The target is a PEGA domain-containing protein from Polaromonas sp.

Target sequence: MKSRLKFFKNASVVFASFWFLSACGNGAYDGVACTTEARSSVDISVLDTLGLPLRDYEVIYQINQGAVQKTICSTSSPCAIDFEKAGAFSFTVSKSGFQSVTGEVTVSKDVCHVITQRVTLTLKAF

Starting nanobody, numbered sequentially along the chain: EVQLVESGGGLVQAGGSLRLSCVASGITLLEGLNAWYRQPPGNERDWVATIFSTFKFYADSVKGRFTVSRDNAKNTLYLQMNSLEPEDTATYYCWDQDHKIWGQGTLVTVSS

Computed backbone of the complex, before any changes:
Amino acid sequence: MKSRLKFFKNASVVFASFWFLSACGNGAYDGVACTTEARSSVDISVLDTLGLPLRDYEVIYQINQGAVQKTICSTSSPCAIDFEKAGAFSFTVSKSGFQSVTGEVTVSKDVCHVITQRVTLTLKAF
Amino acid sequence: EVQLVESGGGLVQAGGSLRLSCVASGITLLEGLNAWYRQPPGNERDWVATIFSTFKFYADSVKGRFTVSRDNAKNTLYLQMNSLEPEDTATYYCWDQDHKIWGQGTLVTVSS
């Protein structure tokens, strides 16, 4: 018998959730009953100097000094920077007409999911 | 046809320098995210350096020795490699993230 379903954290839960449509109501925290939704690793809120949310910006980032990745953020809602990835995030927010801003945050995870980090940044126009 | 073509690889002694070029056709590299990767013999492809707009990023193993740059007029990405070490021996690949295109690679061999 193979008891090492290393997918308990991600893949196994995903397949099991396909069978448990609408069954997430009993004991969501009993150790192995994880929700199947992918959670963002970082939610970035980008504001101008008046505190108003900005849109149409890009975020380039690295996890643990790895390869640089890019996310395009088209709405004024908080922008998700990757999903279910833990590690030390470093990022740069760029928008035409504004000075770029950098930030860092460490994302950890529990037994089921990353613990989403919420970051607020302010861009200053040139 | 869209393609990236690397050149400038070759055999060099440790401590030497090489400059790699990656010429793009069918796409424009301007303002995009472009990167160099390398694949050592028998190993997985590893990230080396990235350029995005005016920002440049480097893997720890190459910081201070390698410089990435881009010539928009020539639609060409460059990697200047200085103080080469035998561990830099690999096939070097150019990457364009916006179009998700790899080049064919150019071999760099660093002898001791």
């Amino acid at each position: 018998m193979k008891s090492r379903l290393k997918f308990f954290k991600n893949a196994s839960v995903v397949f099991a959730s396909f069978w448990f449509l609408s069954a997430c109501g009993n004991g969501a925290y009993d150790g192995v009953a994880c929700t199947t939704e992918a959670r963002s690793s970082v939610d970035i809120s980008v504001l101008d100097t008046l505190g108003l949310p900005l849109r149409d910006y890009e975020v380039i980032y690295q996890i643990n000094q790895g390869a640089v990745q890019k996310t395009i953020c088209s709405t004024s809602s908080p922008c998700a920077i990757d999903f279910e990835k833990a590690g030390a995030f470093s990022f740069t927010v760029s928008k035409s007409g504004f000075q770029s801003v950098t930030g860092e945050v460490t994302v950890s995870k529990d037994v089921c999911h990353v613990i989403t980090q919420r970051v607020t940044l302010t861009l200053k126009a040139f | 046809e869209v393609q990236l073509v690397e050149s400038g690889g070759g055999l060099v002694q440790a401590g030497g320098s090489l400059r790699l070029s990656c010429v793009a056709s069918g796409i424009t590299l301007l303002e995009g995210l472009n990167a160099w990767y390398r694949q050592p013999p028998g190993n997985e492809r590893d990230w080396v350096a990235t350029i995005f707009s005016t920002f440049k990023f480097y893997a720890d193993s190459v910081k201070g020795r390698f410089t990435v740059s881009r010539d928009n007029a020539k639609n060409t990405l460059y990697l200047q490699m200085n103080s080469l070490e035998p561990e830099d021996t690999a096939t070097y690949y150019c990457w364009d993230q916006d179009h998700k295109i790899w080049g064919q690679g150019t071999l760099v061999t660093v002898s001791s």

All structures and binding effects described here are predicted by computation, and none is measured in a laboratory.

## Trial 1

Is predicted binding lower or higher after mutating the binder's threonine 50 to tyrosine, phenylalanine 52 to tryptophan and aspartate 98 to phenylalanine? Lower. The comparison is always with the template, the best design so far, which here is the starting nanobody. Neither has a reliable pose on the target, so contacts cannot explain the drop, and the template stays.

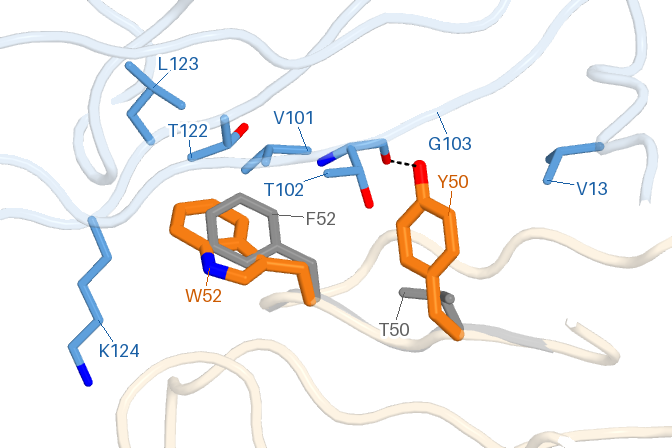
Binder mutations to Tyr50 and Trp52 near target Val101, Thr102 and Leu123, with the old binder overlaid on the new pose, old side chains gray, new ones orange and target residues blue. In every panel, a dashed line is a polar contact in that particular model; the text counts only contacts that most of the models share.

## Trial 2

Suppose the binder's threonine 50, in CDR2, goes to glycine. Is it expected to bind more poorly? Yes. Glycine removes the side chain and loosens the backbone, but with no trustworthy pose before or after, the cause is unclear. Thr50 stays.

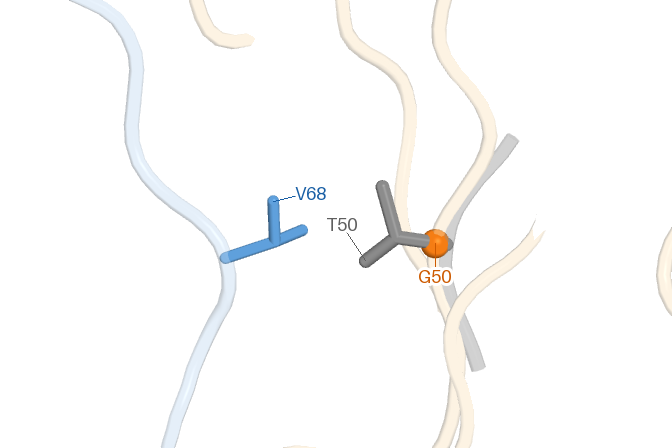
Binder threonine 50 to glycine, with target Val68.

## Trial 3

Does mutating the binder's glutamate 31 to aspartate weaken or strengthen its predicted grip? Neither; the grip is essentially unchanged. This CDR1 side chain shortens but keeps its charge, and Asp31 makes no lasting contact with the target. The template is unchanged.

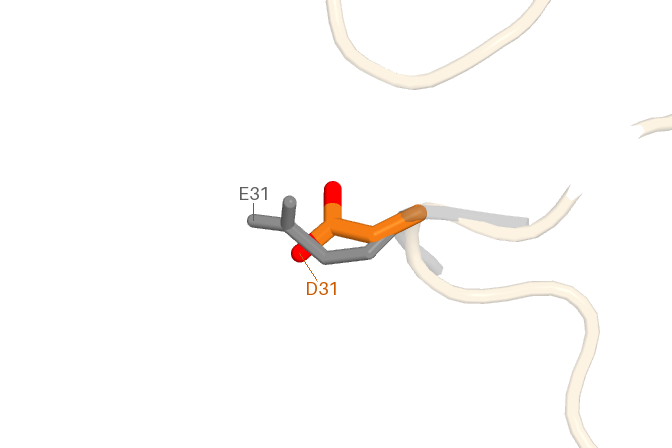
Binder glutamate 31 to aspartate, with no target residue near enough to draw.

## Trial 4

Is modelled binding lower or higher with the binder's threonine 50 to methionine, phenylalanine 52 to valine and phenylalanine 55 to tyrosine? Lower. The reshaped CDR2 still finds no convincing placement, so no contact accounts for the loss. All three are dropped.

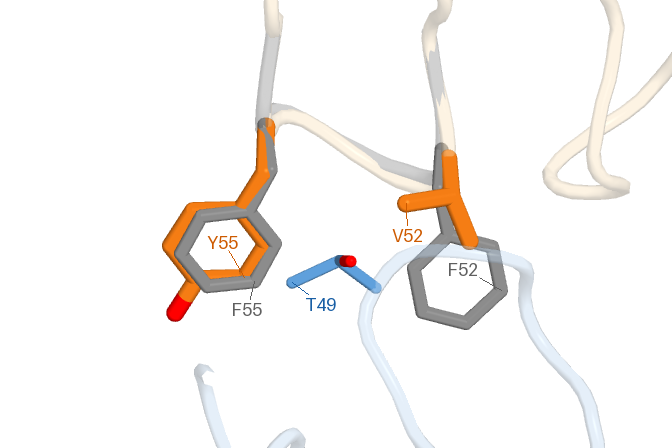
Binder mutations to Val52 and Tyr55 near target Thr49, with the old binder overlaid on the new pose.

## Trial 5

Suppose the binder carries leucine 33 to glutamine, phenylalanine 55 to tryptophan and phenylalanine 57 to tryptophan. Is it a poorer binder in the prediction? Yes. With a polar residue in CDR1 and larger rings in CDR2, the pose remains too uncertain to show why. None is kept.

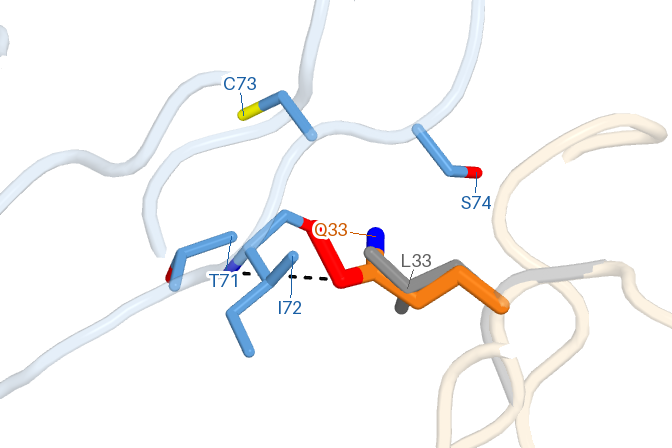
Binder leucine 33 to glutamine near target Thr71 to Ser74, with the old binder overlaid on the new pose.

## Trial 6

Does the binder's phenylalanine 52 to arginine weaken or strengthen the computed grip? It weakens it. A flexible, positive side chain replaces the ring, but there is still no dependable interface to interpret. The template stays.

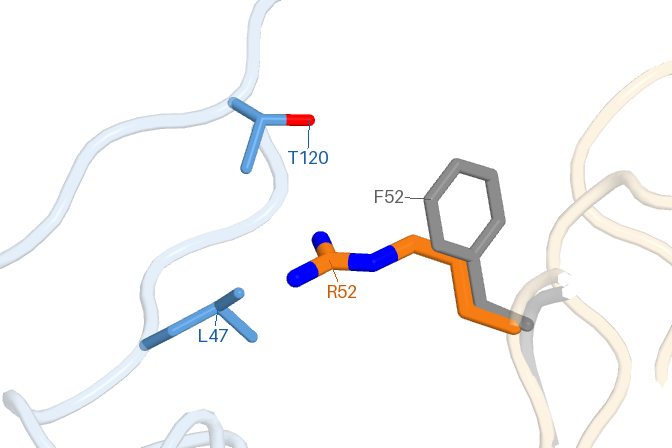
Binder phenylalanine 52 to arginine near target Leu47 and Thr120, with the old binder overlaid on the new pose.

## Trial 7

Is predicted binding lower or higher after the binder's phenylalanine 52 to tryptophan, threonine 54 to glycine and glutamine 97 to leucine? Lower. These CDR2 and CDR3 mutations leave the placement unresolved, and none can be blamed individually. They are discarded.

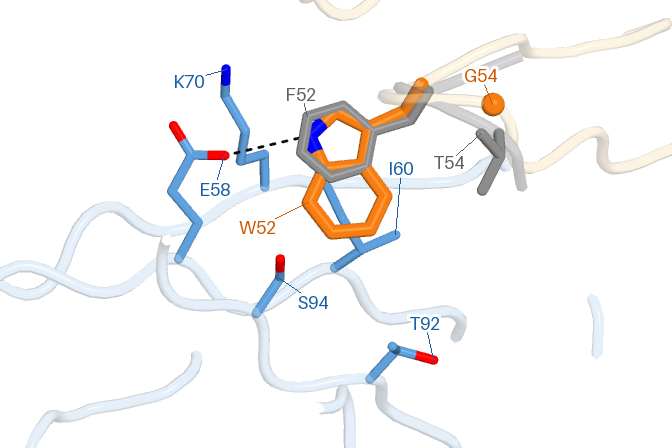
Binder mutations to Trp52 and Gly54, with target Glu58, Ile60, Lys70, Thr92 and Ser94.

## Trial 8

Suppose the binder's phenylalanine 57 becomes aspartate. Is poorer binding expected? Yes. A small charged group replaces a hydrophobic ring in CDR2, though without a credible pose the loss cannot be traced to a contact. Phe57 stays.

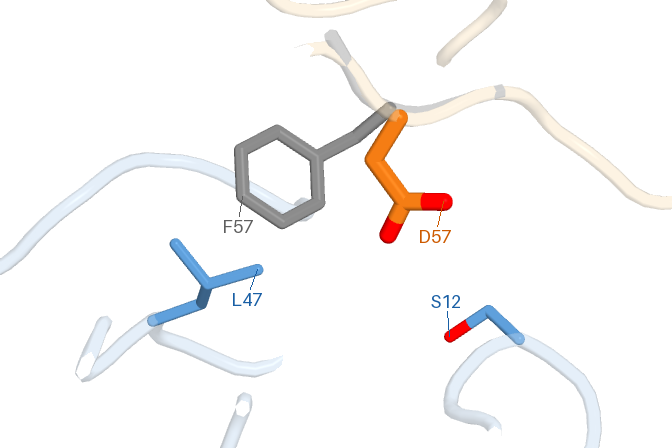
Binder phenylalanine 57 to aspartate near target Ser12 and Leu47, with the old binder overlaid on the new pose.

## Trial 9

Does the binder's phenylalanine 52 to tyrosine weaken or strengthen the predicted grip? It strengthens it greatly. Where Phe52 gave no reliable pose, Tyr52 hydrogen-bonds to target Glu58 and rests against target Ile60, both on a strand. The only addition is a hydroxyl, which probably anchors the ring by reaching the carboxylate beside a hydrophobic patch. This design becomes the template.

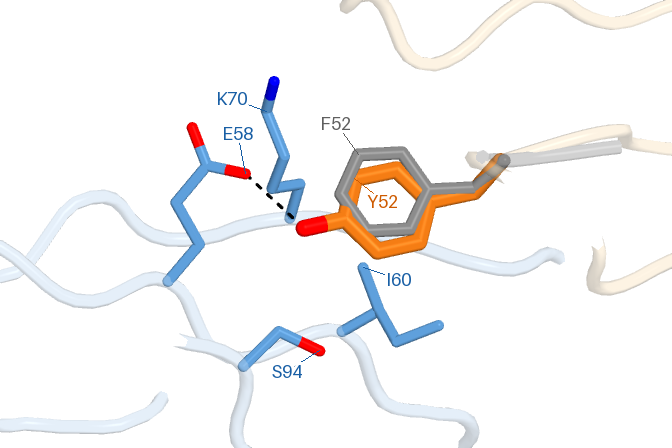
Binder phenylalanine 52 to tyrosine, with target Glu58, Ile60, Lys70 and Ser94.

## Trial 10

Is modelled binding lower or higher with the binder's leucine 33 to tyrosine, threonine 50 to serine and phenylalanine 55 to leucine? Much lower. In the template, Leu33 grazes target Ile60 and Val68 to Lys70, Thr50 leans on target Val68, and Phe55 lies against target Thr92. The variant loses its settled pose. Crowding at 33 or the missing methyl at 50 might contribute, but neither is tested alone here. The template stays.

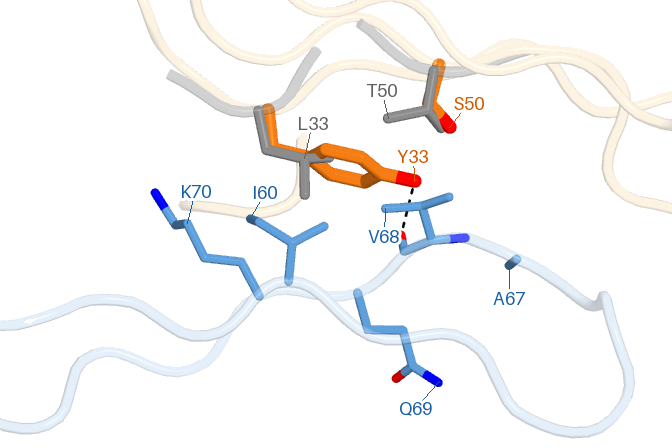
Binder mutations to Tyr33 and Ser50, with target Ile60 and Ala67 to Lys70.

## Trial 11

Suppose only the binder's phenylalanine 55 goes to leucine. Is it predicted to bind more poorly? No, about as well as before. Phe55 rests on target Thr92, whereas Leu55 only brushes target Ile60, and binder Phe57 loses contact with target Gln62. The ring at 55 seems dispensable, which points to the other two mutations in trial 10. The template keeps Phe55.

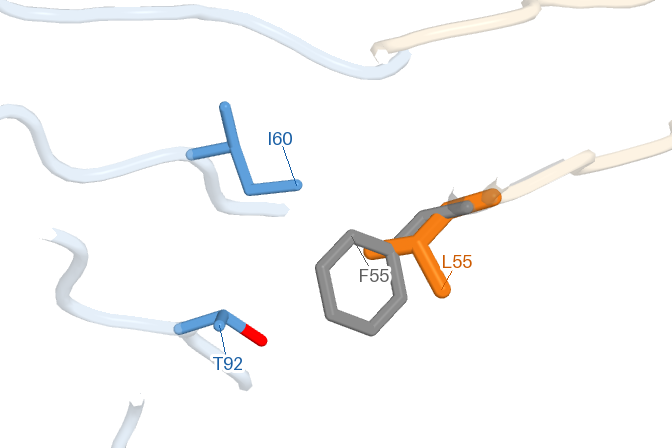
Binder phenylalanine 55 to leucine, with target Ile60 and Thr92.

## Trial 12

Do the binder's leucine 33 to phenylalanine, tyrosine 52 to valine and aspartate 98 to tryptophan weaken or strengthen the computed grip? They weaken it sharply, and no reliable pose remains. Valine cannot supply Tyr52's hydrogen bond to target Glu58, tryptophan cannot form Asp98's salt bridge with target Lys70, and the lightly touching Leu33 grows bulkier. Any of these could matter, and none is kept.

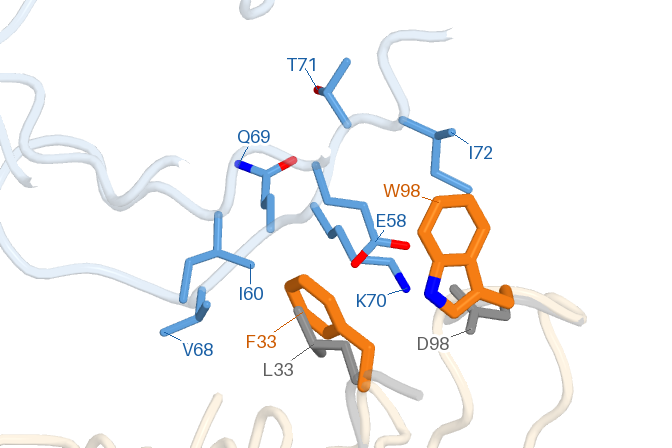
Binder mutations to Phe33 and Trp98, overlaid on the template's pose, with target Glu58, Ile60 and Val68 to Ile72.

## Trial 13

Is predicted binding lower or higher after the binder's glutamine 97 to phenylalanine? Higher. In CDR3, Gln97 hydrogen-bonds to the backbone of target Lys70, while Phe97 packs against that residue. Lysine has a long hydrocarbon stem beneath its charge, and covering it with a ring may be worth more than the lost bond. This is the new template.

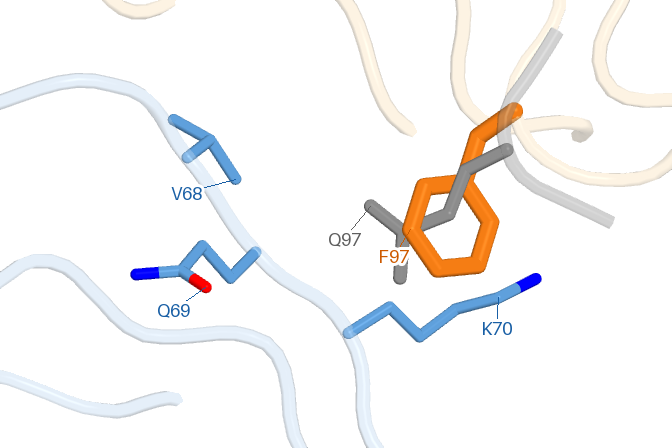
Binder glutamine 97 to phenylalanine, with target Val68, Gln69 and Lys70.

## Trial 14

Suppose the binder takes threonine 50 to aspartate, phenylalanine 57 to leucine and phenylalanine 97 to glutamine. Is poorer binding expected? Yes, far poorer, with no dependable pose. In the template, Thr50 touches target Val68, Phe57 covers target Ile60 and Val68, and Phe97 meets target Lys70. Gln97 supported a pose earlier, so the collapse more likely reflects the charge at 50, the lost ring at 57, or both. The template stays.

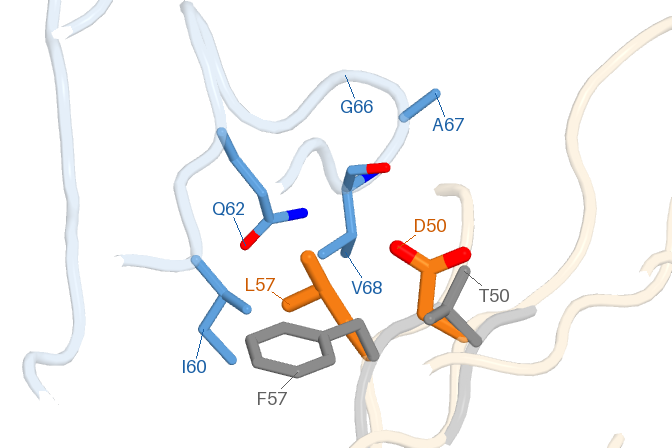
Binder mutations to Asp50 and Leu57, overlaid on the template's pose, with target Ile60, Gln62 and Gly66 to Val68.

## Trial 15

Do the binder's leucine 33 to glycine, tyrosine 52 to aspartate and phenylalanine 97 to leucine weaken or strengthen the modelled grip? They weaken it greatly, and the placement becomes uncertain. In the template, Leu33 and Phe97 both press on target Lys70, while Tyr52 bonds to target Glu58 and contacts Ile60 and Ser94. The mutations strip away packing surface and could set like charges together at Glu58, though their effects cannot be separated. All are dropped.

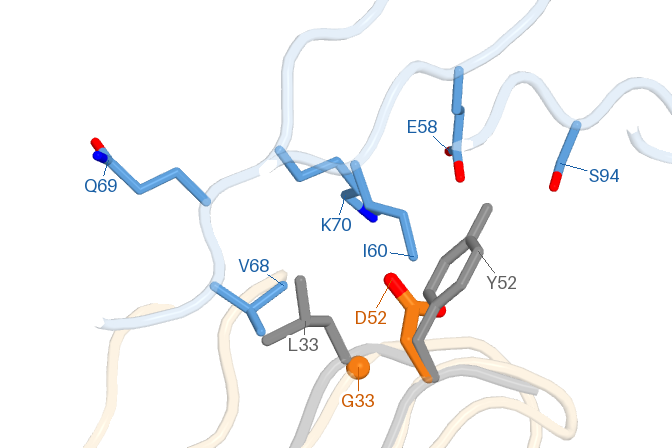
Binder mutations to Gly33 and Asp52, overlaid on the template's pose, with target Glu58, Ile60, Lys70 and Ser94.

## Trial 16

Is computed binding lower or higher after the binder's threonine 54 to aspartate? Lower. Neither side chain at this CDR2 position touches the target consistently, so contacts do not explain the decline. Thr54 stays.

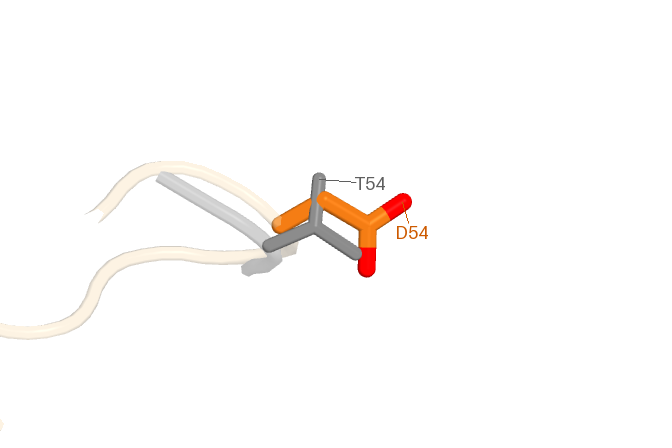
Binder threonine 54 to aspartate, with no target residue near enough to draw.

## Trial 17

Suppose the binder's leucine 30 becomes glutamate. Is it predicted to be a poorer binder? No, about as good as before. This CDR1 position has no stable target contact in either form, which may be why a charge is tolerated. The template is unchanged.

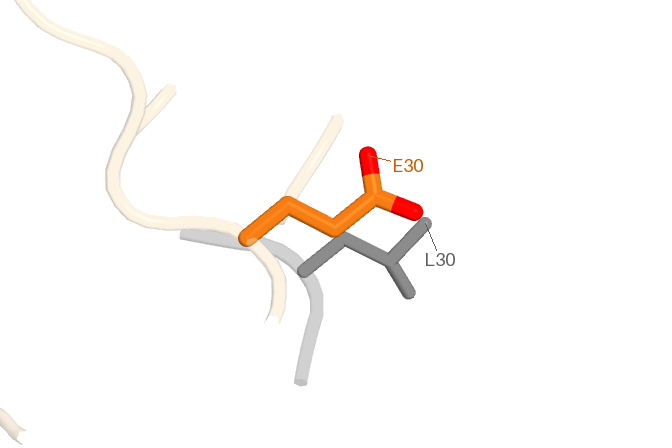
Binder leucine 30 to glutamate, with no target residue within drawing range.

## Trial 18

Do the binder's threonine 28 to serine, glutamate 31 to aspartate and phenylalanine 55 to leucine weaken or strengthen the predicted grip? They strengthen it. Positions 28 and 31 make no lasting target contact before or after, and Leu55 rests on target Thr92 as Phe55 did. The contacts do not account for the gain, and the mutations at 31 and 55 were each neutral alone on earlier templates. All three enter the template together.

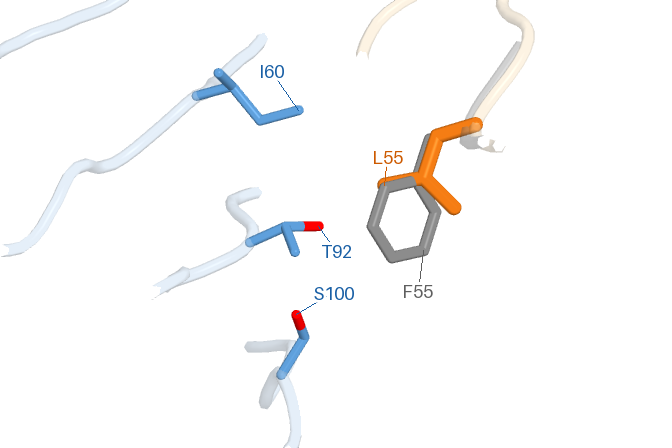
Binder phenylalanine 55 to leucine, with target Ile60, Thr92 and Ser100.

## Trial 19

Is modelled binding lower or higher after the binder's asparagine 34 to valine? Neither; it is essentially the same. This CDR1 residue has no persistent target contact either way, and although binder Phe97 gains contact with target Gln69, no clear benefit follows. Asn34 stays.

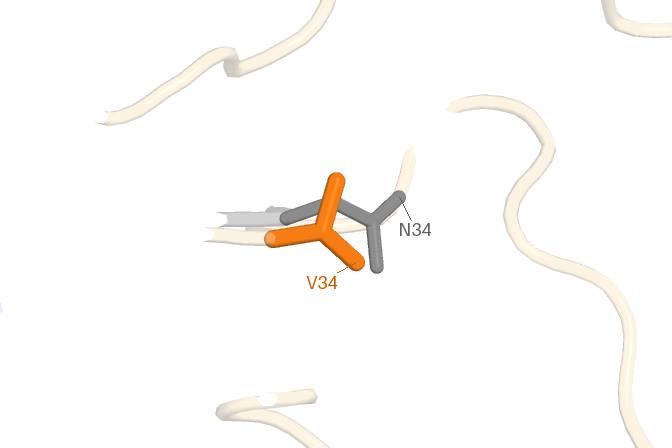
Binder asparagine 34 to valine, with no target residue near enough to draw.

## What the predictions favor

The best design is the template from trial 18, carrying Ser28, Asp31, Tyr52, Leu55 and Phe97. It is predicted to bind far better than the start, with moderate confidence in its interface.

Final sequence: EVQLVESGGGLVQAGGSLRLSCVASGISLLDGLNAWYRQPPGNERDWVATIYSTLKFYADSVKGRFTVSRDNAKNTLYLQMNSLEPEDTATYYCWDFDHKIWGQGTLVTVSS

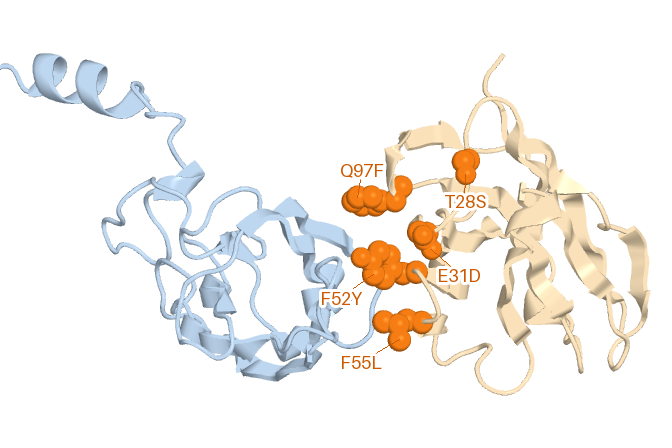
The whole final complex, with the target pale blue, the binder pale orange and side chains that differ from the start as orange spheres.

The predictions favor hydrophobic cover for the target's strands and the adjoining loop, paired with polar partners for its Glu58 and Lys70. The clearest preference is tyrosine at binder position 52, offering a hydrogen bond to target Glu58 and a ring to target Ile60. Target Lys70 is met by phenylalanine at binder position 97, with packing from Leu33 and a salt bridge from Asp98.

Around target Val68, the favored design keeps a small, uncharged Thr50, an aromatic Phe57 that also reaches target Ile60 and Gln62, and framework Trp47 against the target's Gly66 to Val68 loop. Either leucine or phenylalanine serves at binder position 55, beside target Thr92.

The predictions argue against replacing Tyr52 and against aspartate at binder position 54. They also disfavor glycine at 50 and aspartate at 57, though these were tried before a reliable pose emerged. Resizing Leu33 or removing the charge at 98 looks risky, but that evidence comes only from combined mutations.